# Shaping a minibinder against a WXG100 family protein

Our target is a WXG100 family type VII secretion target from a Bacteriovoracaceae bacterium, possibly a single domain of the full protein. The site is a long, mostly helical surface, rich in aromatic and aliphatic side chains.

Here is the target: MDMKTMALQIIDLQKVAFDNGYETIVTLQDQAEKVLNAFMDQTGWFPAEGKGALLEWTTMYKKGRDDFKKAIDDGFDQLQRYISSSSLGVVQ

And here is our starting binder, 93 residues long: SSANNFLKIRISAFVRSQMKLALSPILLIIANDDDDDDDDETEKKIDKAEDIYDKAIEKLEKVIDDVDDPEEAIKLASEILIDNLIDLYKILA

Here is the predicted structure of the unmutated complex.
């Protein structure tokens, strides 16, 4: 196995690790949001700014998180293209 | 504000984790390079890889400290991570 093929395989494994970590965070945040909403619905407690402000905060956070994921996905594509076009470890 | 600070902290931690995760495979490749029979050359490549990582961490900390706009901070943090990966893989060339 040449160096280029090995590097691309390792980059792919790192992208899988990134995707798994990202999805774990998304799942945990979705569960935390559900628990908080249930707590507020059952108790009548909500932040001082109101339930609408909490929704706005959550929406902003999710957009930033999703923008981050897209930027990183594009970056991994860039890295893979860089390695694929290089003469790194070419045997032939 | 609190959404911006939370997002910056979370992204910073995730980027740090990804940069640390990237370093170990590169060090293993350097240590096991069949063409490198010089211990001094291997050590120089390892030191370079660690320096690239350390400098990327410093850049990230400056973004967290200095950049208030969350869209700009996210963009810069993403660039730091990807540039770190590219620079690490350049050592293998």

Every structure and outcome you will meet is a computed view of the interface, with no laboratory measurement behind it.

The binder lays its first and third helices against the site. Substitutions are always in the binder, and each mutant is built on, and compared with, the best design so far, which I call the reference.

## p.Leu81Tyr

With p.Leu81Tyr, the binder is predicted to bind much more tightly. Leucine, on the third helix, touches the target's Ile72; tyrosine keeps that contact and also reaches Phe18 and Phe76. The larger ring plausibly fills space between these aromatics, outweighing a lost backbone hydrogen bond between binder Gln18 and target Gln14. This mutant becomes the reference.

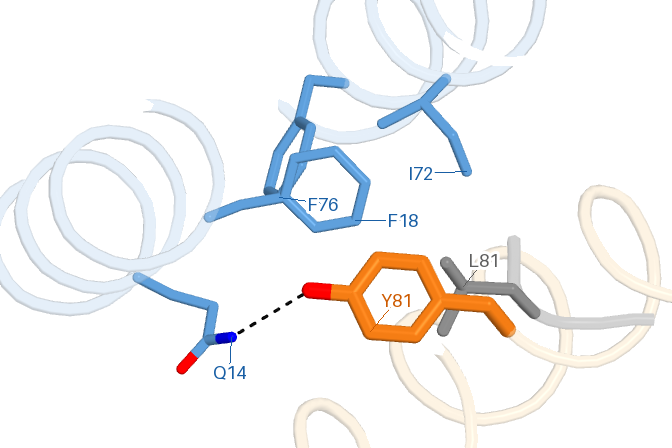
Here is p.Leu81Tyr, old side chain gray and new one orange, with target Gln14, Phe18, Ile72 and Phe76 in blue. Dashes in these pictures mark polar contacts in a single prediction; the text goes by what most predictions agree on, which may be fewer bonds.

## p.Leu92His

The p.Leu92His mutant underperforms in silico. Near the end of the third helix, leucine only grazes target Met3 and Leu88, whereas histidine settles against Met3. A polar ring may suit these greasy neighbors poorly, though the contacts alone don't explain the decline.

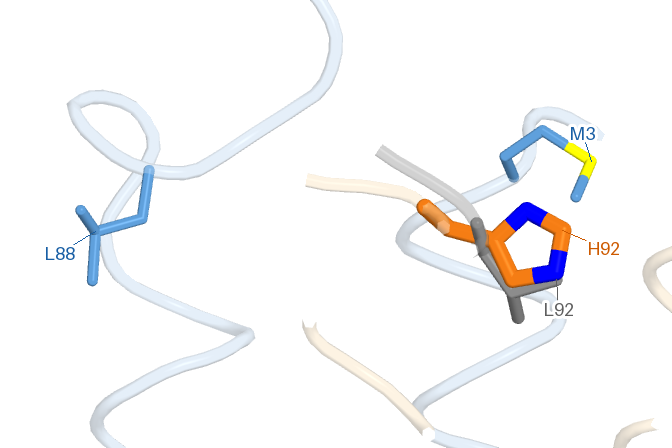
The p.Leu92His substitution beside target Met3 and Leu88.

## p.Arg10Gln and p.Phe14Arg

Combine p.Arg10Gln with p.Phe14Arg, and the modelled interface deteriorates sharply. Position 10 is marginal either way. But Phe14, on the first helix, nestles among target Phe18, Gly21, Tyr22, Ile25 and Phe68. Arginine hydrogen-bonds to the target backbone while abandoning Tyr22 and Ile25. I suspect the cost lies in bringing charge into this hydrophobic patch, although neither substitution is tested alone.

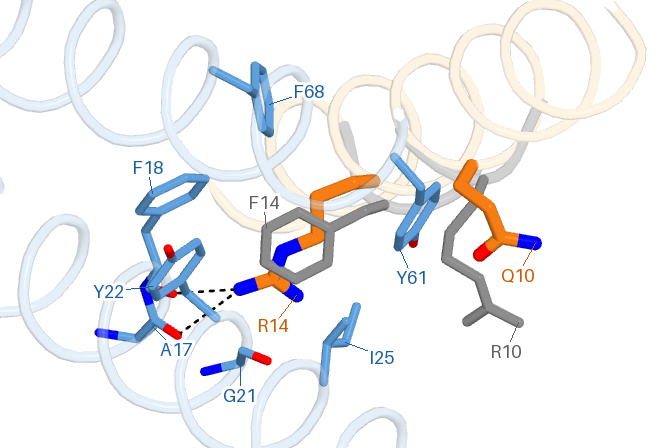
The p.Arg10Gln and p.Phe14Arg pair with target Phe18, Tyr22, Ile25, Tyr61 and Phe68.

## p.Asn4Asp

Next, p.Asn4Asp is disfavored by the calculation. Both side chains, early in the first helix, merely brush target Met60. We have added a negative charge, but the contacts offer no clear explanation.

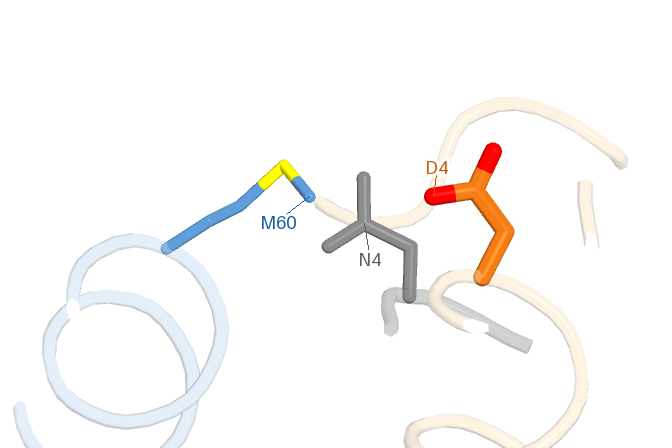
The p.Asn4Asp substitution near target Met60.

## p.Phe6Ile and p.Leu7Val

Together, p.Phe6Ile and p.Leu7Val give a mutant predicted to bind far more weakly. Binder position 6 lets go of target Trp57 and Tyr61. Position 7 keeps Tyr61 and gains Trp57, but loses Gly64 and Arg65. Smaller, beta-branched residues may cover this surface less well, and they also tend to suit helices less.

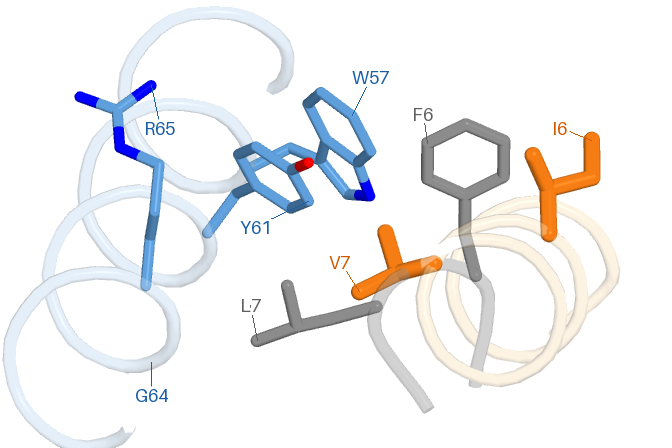
The p.Phe6Ile and p.Leu7Val pair with target Trp57, Tyr61, Gly64 and Arg65.

## p.Ser1Tyr and p.Tyr89Ser

The mutant carrying p.Ser1Tyr and p.Tyr89Ser underperforms badly in silico. The binder's first residue hardly engages the target before or after. Tyr89, however, rests on target Ala7, Ile11 and Leu79, and little serine holds none of them. That lost packing is the likelier cause.

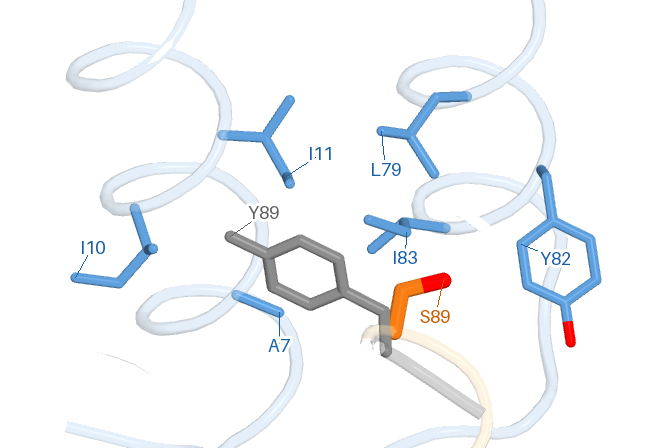
The p.Tyr89Ser substitution facing target Ala7, Ile11 and Leu79.

## p.Tyr81Lys and p.Leu85Glu

Now take p.Tyr81Lys with p.Leu85Glu: the calculation strongly disfavors them. In the reference, these positions cover target Phe18, Ile72, Phe76 and Leu79. The mutant cannot be placed reliably, so we have no new contacts to read. Presumably this oily stretch tolerates buried charges poorly.

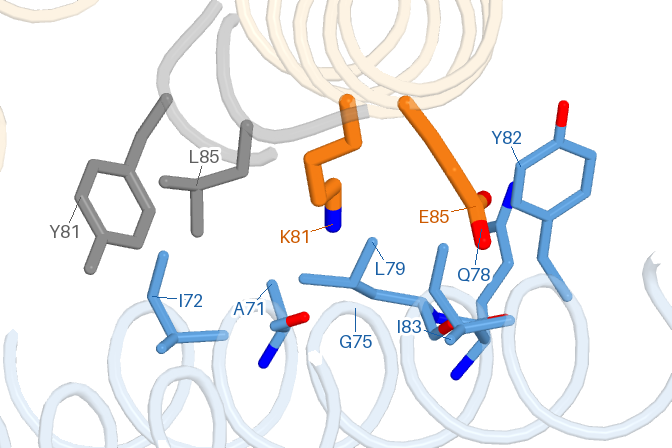
The p.Tyr81Lys and p.Leu85Glu mutant laid onto the earlier design's pose, near target Ile72, Gly75 and Leu79.

## p.Arg10Lys and p.Phe14Met

With p.Arg10Lys and p.Phe14Met, predicted binding weakens. Lysine stays peripheral, just skimming target Ile25. Methionine preserves most of phenylalanine's contacts but misses target Phe68, which suggests that a flexible hydrophobic chain only partly replaces the ring.

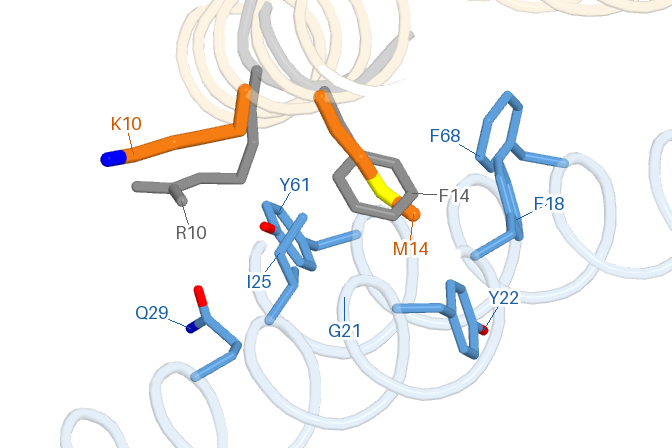
The p.Arg10Lys and p.Phe14Met pair with target Phe18, Tyr22, Ile25 and Phe68.

## p.Tyr81Phe and p.Ile82Val

Introduce p.Tyr81Phe and p.Ile82Val, and the modelled interface deteriorates. Without its hydroxyl, the ring still meets target Ile72 and Phe76, but here it loses Phe18. Valine sits on target Gly75, as isoleucine does. Either trim could loosen the fit.

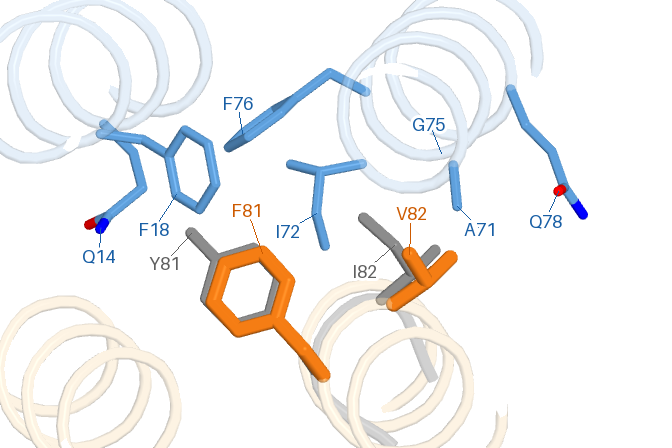
The p.Tyr81Phe and p.Ile82Val pair against target Phe18, Ile72, Gly75 and Phe76.

## p.Lys90Arg

On its own, p.Lys90Arg yields a design predicted to bind more weakly. Both residues are positive, and both lean from the third helix onto target Tyr82. The contacts leave this preference unexplained.

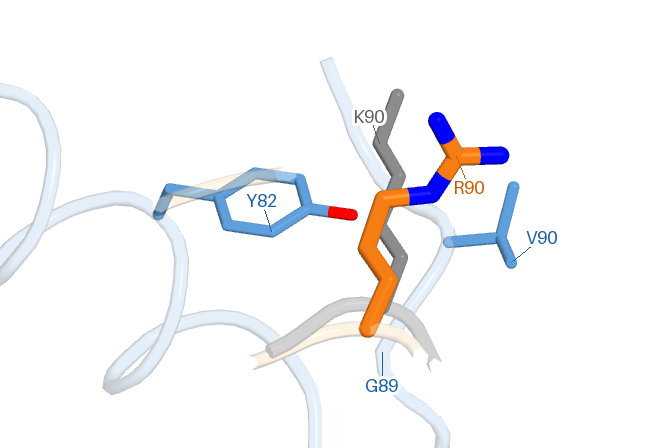
The p.Lys90Arg substitution with target Tyr82, Gly89 and Val90.

## p.Ala3Thr and p.Leu85Glu

Pairing p.Ala3Thr with p.Leu85Glu is heavily disfavored by the calculation. In the reference, Ala3 touches target Trp57, and Leu85 lies against target Phe76 and Leu79. Again, no trustworthy arrangement of the complex emerges. Both mutants with this problem carry Glu85, which points toward that charge without isolating it.

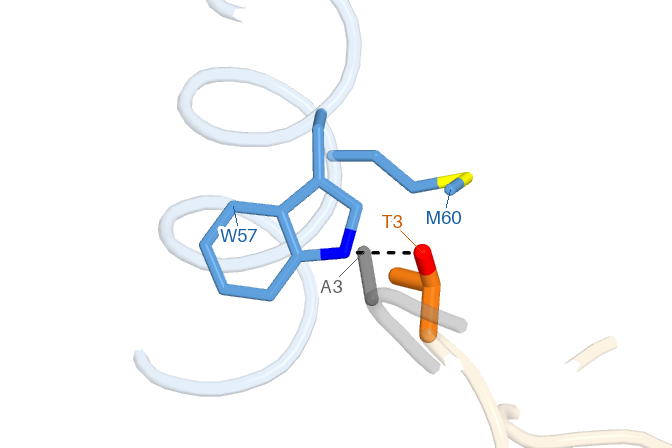
The p.Ala3Thr substitution near target Trp57 and Met60.

## p.Phe14Trp and p.Ile86Glu

With p.Phe14Trp and p.Ile86Glu, the design underperforms by a wide margin in silico. Tryptophan keeps phenylalanine's partners and glutamate still meets target Leu79, while binder Lys90 slips off target Tyr82. The bigger ring may crowd its patch, or the carboxylate may sit poorly against leucine. Notice that the same neighbors need not mean an equally good fit.

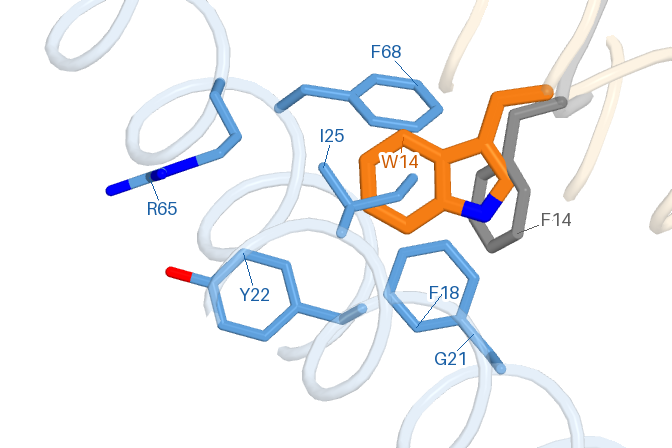
The p.Phe14Trp substitution among target Phe18, Gly21, Tyr22, Ile25 and Phe68.

## p.Ala3Leu and p.Tyr89Glu

For p.Ala3Leu plus p.Tyr89Glu, the prediction is weaker binding. Leucine keeps target Trp57 and adds Met60. Glutamate retains target Ala7 and Ile11 but loses Leu79, and binder Lys90 again leaves Tyr82. As with serine, removing the ring at position 89 seems the probable cost.

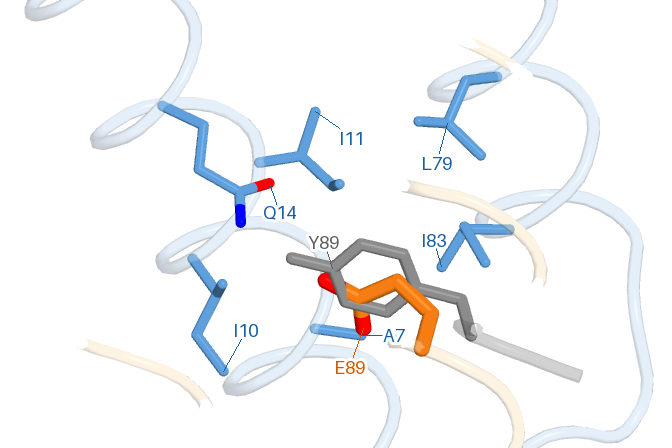
The p.Tyr89Glu substitution beside target Ala7, Ile11 and Leu79.

## p.Gln18Trp

Under p.Gln18Trp, the modelled interface deteriorates severely. The binder's glutamine lies against target Phe18, and tryptophan adds Ala17. Meanwhile, one helical turn away, binder Phe14 loses target Gly21 and Tyr22. The bulky newcomer appears to gain its contact at a neighbor's expense.

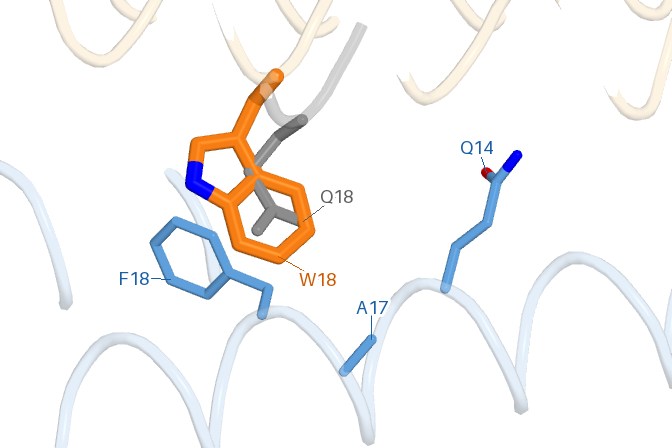
The p.Gln18Trp substitution with target Gln14, Ala17 and Phe18.

## p.Asn4Asp and p.Tyr81Phe

The combination of p.Asn4Asp and p.Tyr81Phe underperforms in silico. Position 4 still only grazes target Met60, and this time phenylalanine keeps tyrosine's partners, target Phe18, Ile72 and Phe76. Since p.Asn4Asp is disfavored alone, we cannot blame the missing hydroxyl.

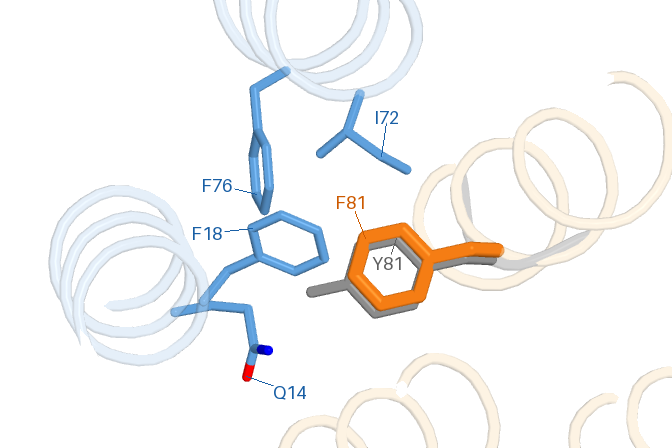
The p.Tyr81Phe substitution among target Gln14, Phe18, Ile72 and Phe76.

## p.Phe6Tyr and p.Ile74Met

The mutant with p.Phe6Tyr and p.Ile74Met outperforms the reference in silico. Tyrosine gives up target Trp57 and Tyr61, so packing from position 6 is evidently dispensable here. On the third helix, isoleucine touches target Phe68, while methionine also spans Gly64 and Arg65, which binder Leu7 releases. Its longer, unbranched chain may suit the shallow surface over a glycine, though we cannot apportion credit. Both substitutions join Tyr81 in the new reference.

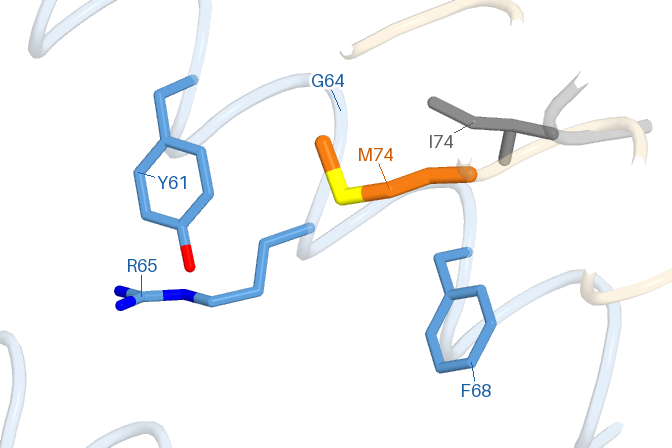
The p.Ile74Met substitution against target Tyr61, Gly64, Arg65 and Phe68.

## p.Ile29Leu and p.Glu71Val

Add p.Ile29Leu and p.Glu71Val, and the modelled interface improves. Leucine, on the first helix, keeps target Met3 and Ile10 and picks up Ala7. Glutamate at 71 lies on target Met60 and Gly64, close to the negative Asp67; valine instead meets Tyr61. Better packing, relief of charge repulsion, or both could be responsible. We carry both forward in the reference.

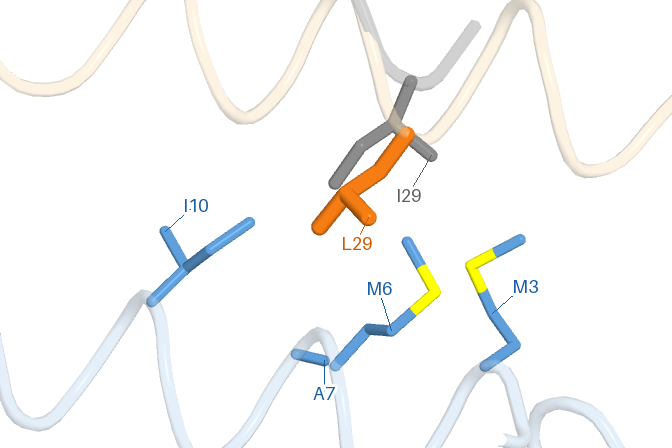
The p.Ile29Leu substitution with target Met3, Met6, Ala7 and Ile10.

## p.Asn4Asp and p.Arg10Glu

With p.Asn4Asp and p.Arg10Glu, predicted binding is essentially unchanged. Both original residues scarcely reach the target. Now aspartate hydrogen-bonds to target Trp57, while glutamate rests on Ile25 and hydrogen-bonds to Gln29. Perhaps these bonds only repay the cost of shedding water. The reference stays as it is.

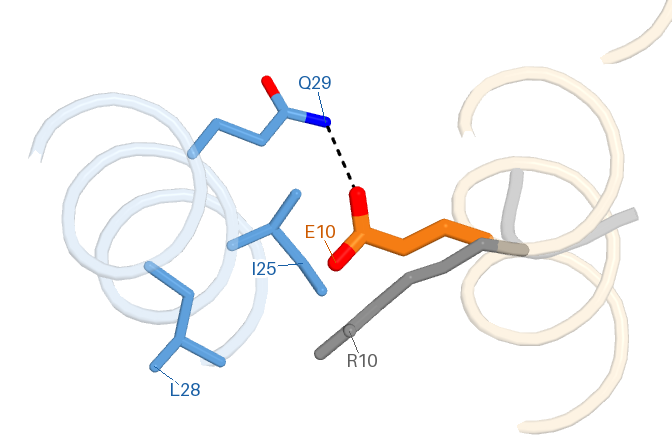
The p.Arg10Glu substitution near target Ile25, Leu28 and Gln29.

## What this target wants

The best design combines p.Phe6Tyr, p.Ile29Leu, p.Glu71Val, p.Ile74Met and p.Leu81Tyr. It is predicted to bind much more tightly than the start, with a confidently modelled interface.

Its sequence is: SSANNYLKIRISAFVRSQMKLALSPILLLIANDDDDDDDDETEKKIDKAEDIYDKAIEKLEKVIDDVDDPVEAMKLASEIYIDNLIDLYKILA

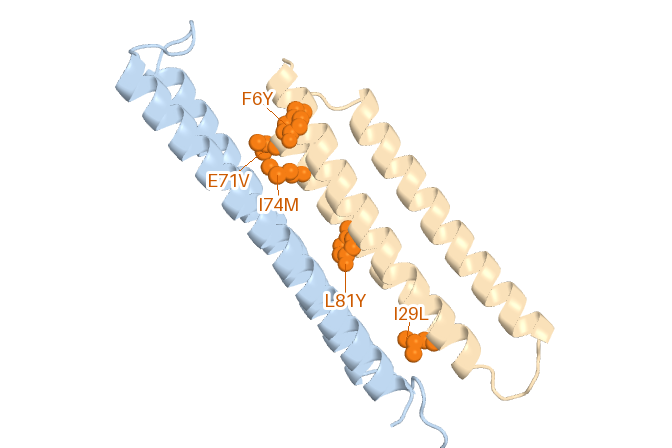
The whole final complex, target pale blue and binder pale orange, with side chains that differ from the start as orange spheres.

So what do the predictions favor? Chiefly, well-fitted hydrophobic packing along both binder helices. The clearest lesson is tyrosine at 81, reaching target Phe18, Ile72 and Phe76. Paired substitutions also suggest keeping phenylalanine at 14, tyrosine at 89, and aliphatic residues at 85 and 86 against target Leu79. Methionine at 74, leucine at 29 and valine at 71 extend the packing in the favored designs, though none is tested alone. The calculation also prefers glutamine to tryptophan at 18, and lysine to arginine at 90.

The predictions argue against charge at binder positions 14, 81, 85, 86 and 89, against shrinking the aromatic anchors, and against bulk that disturbs a well-seated neighbor.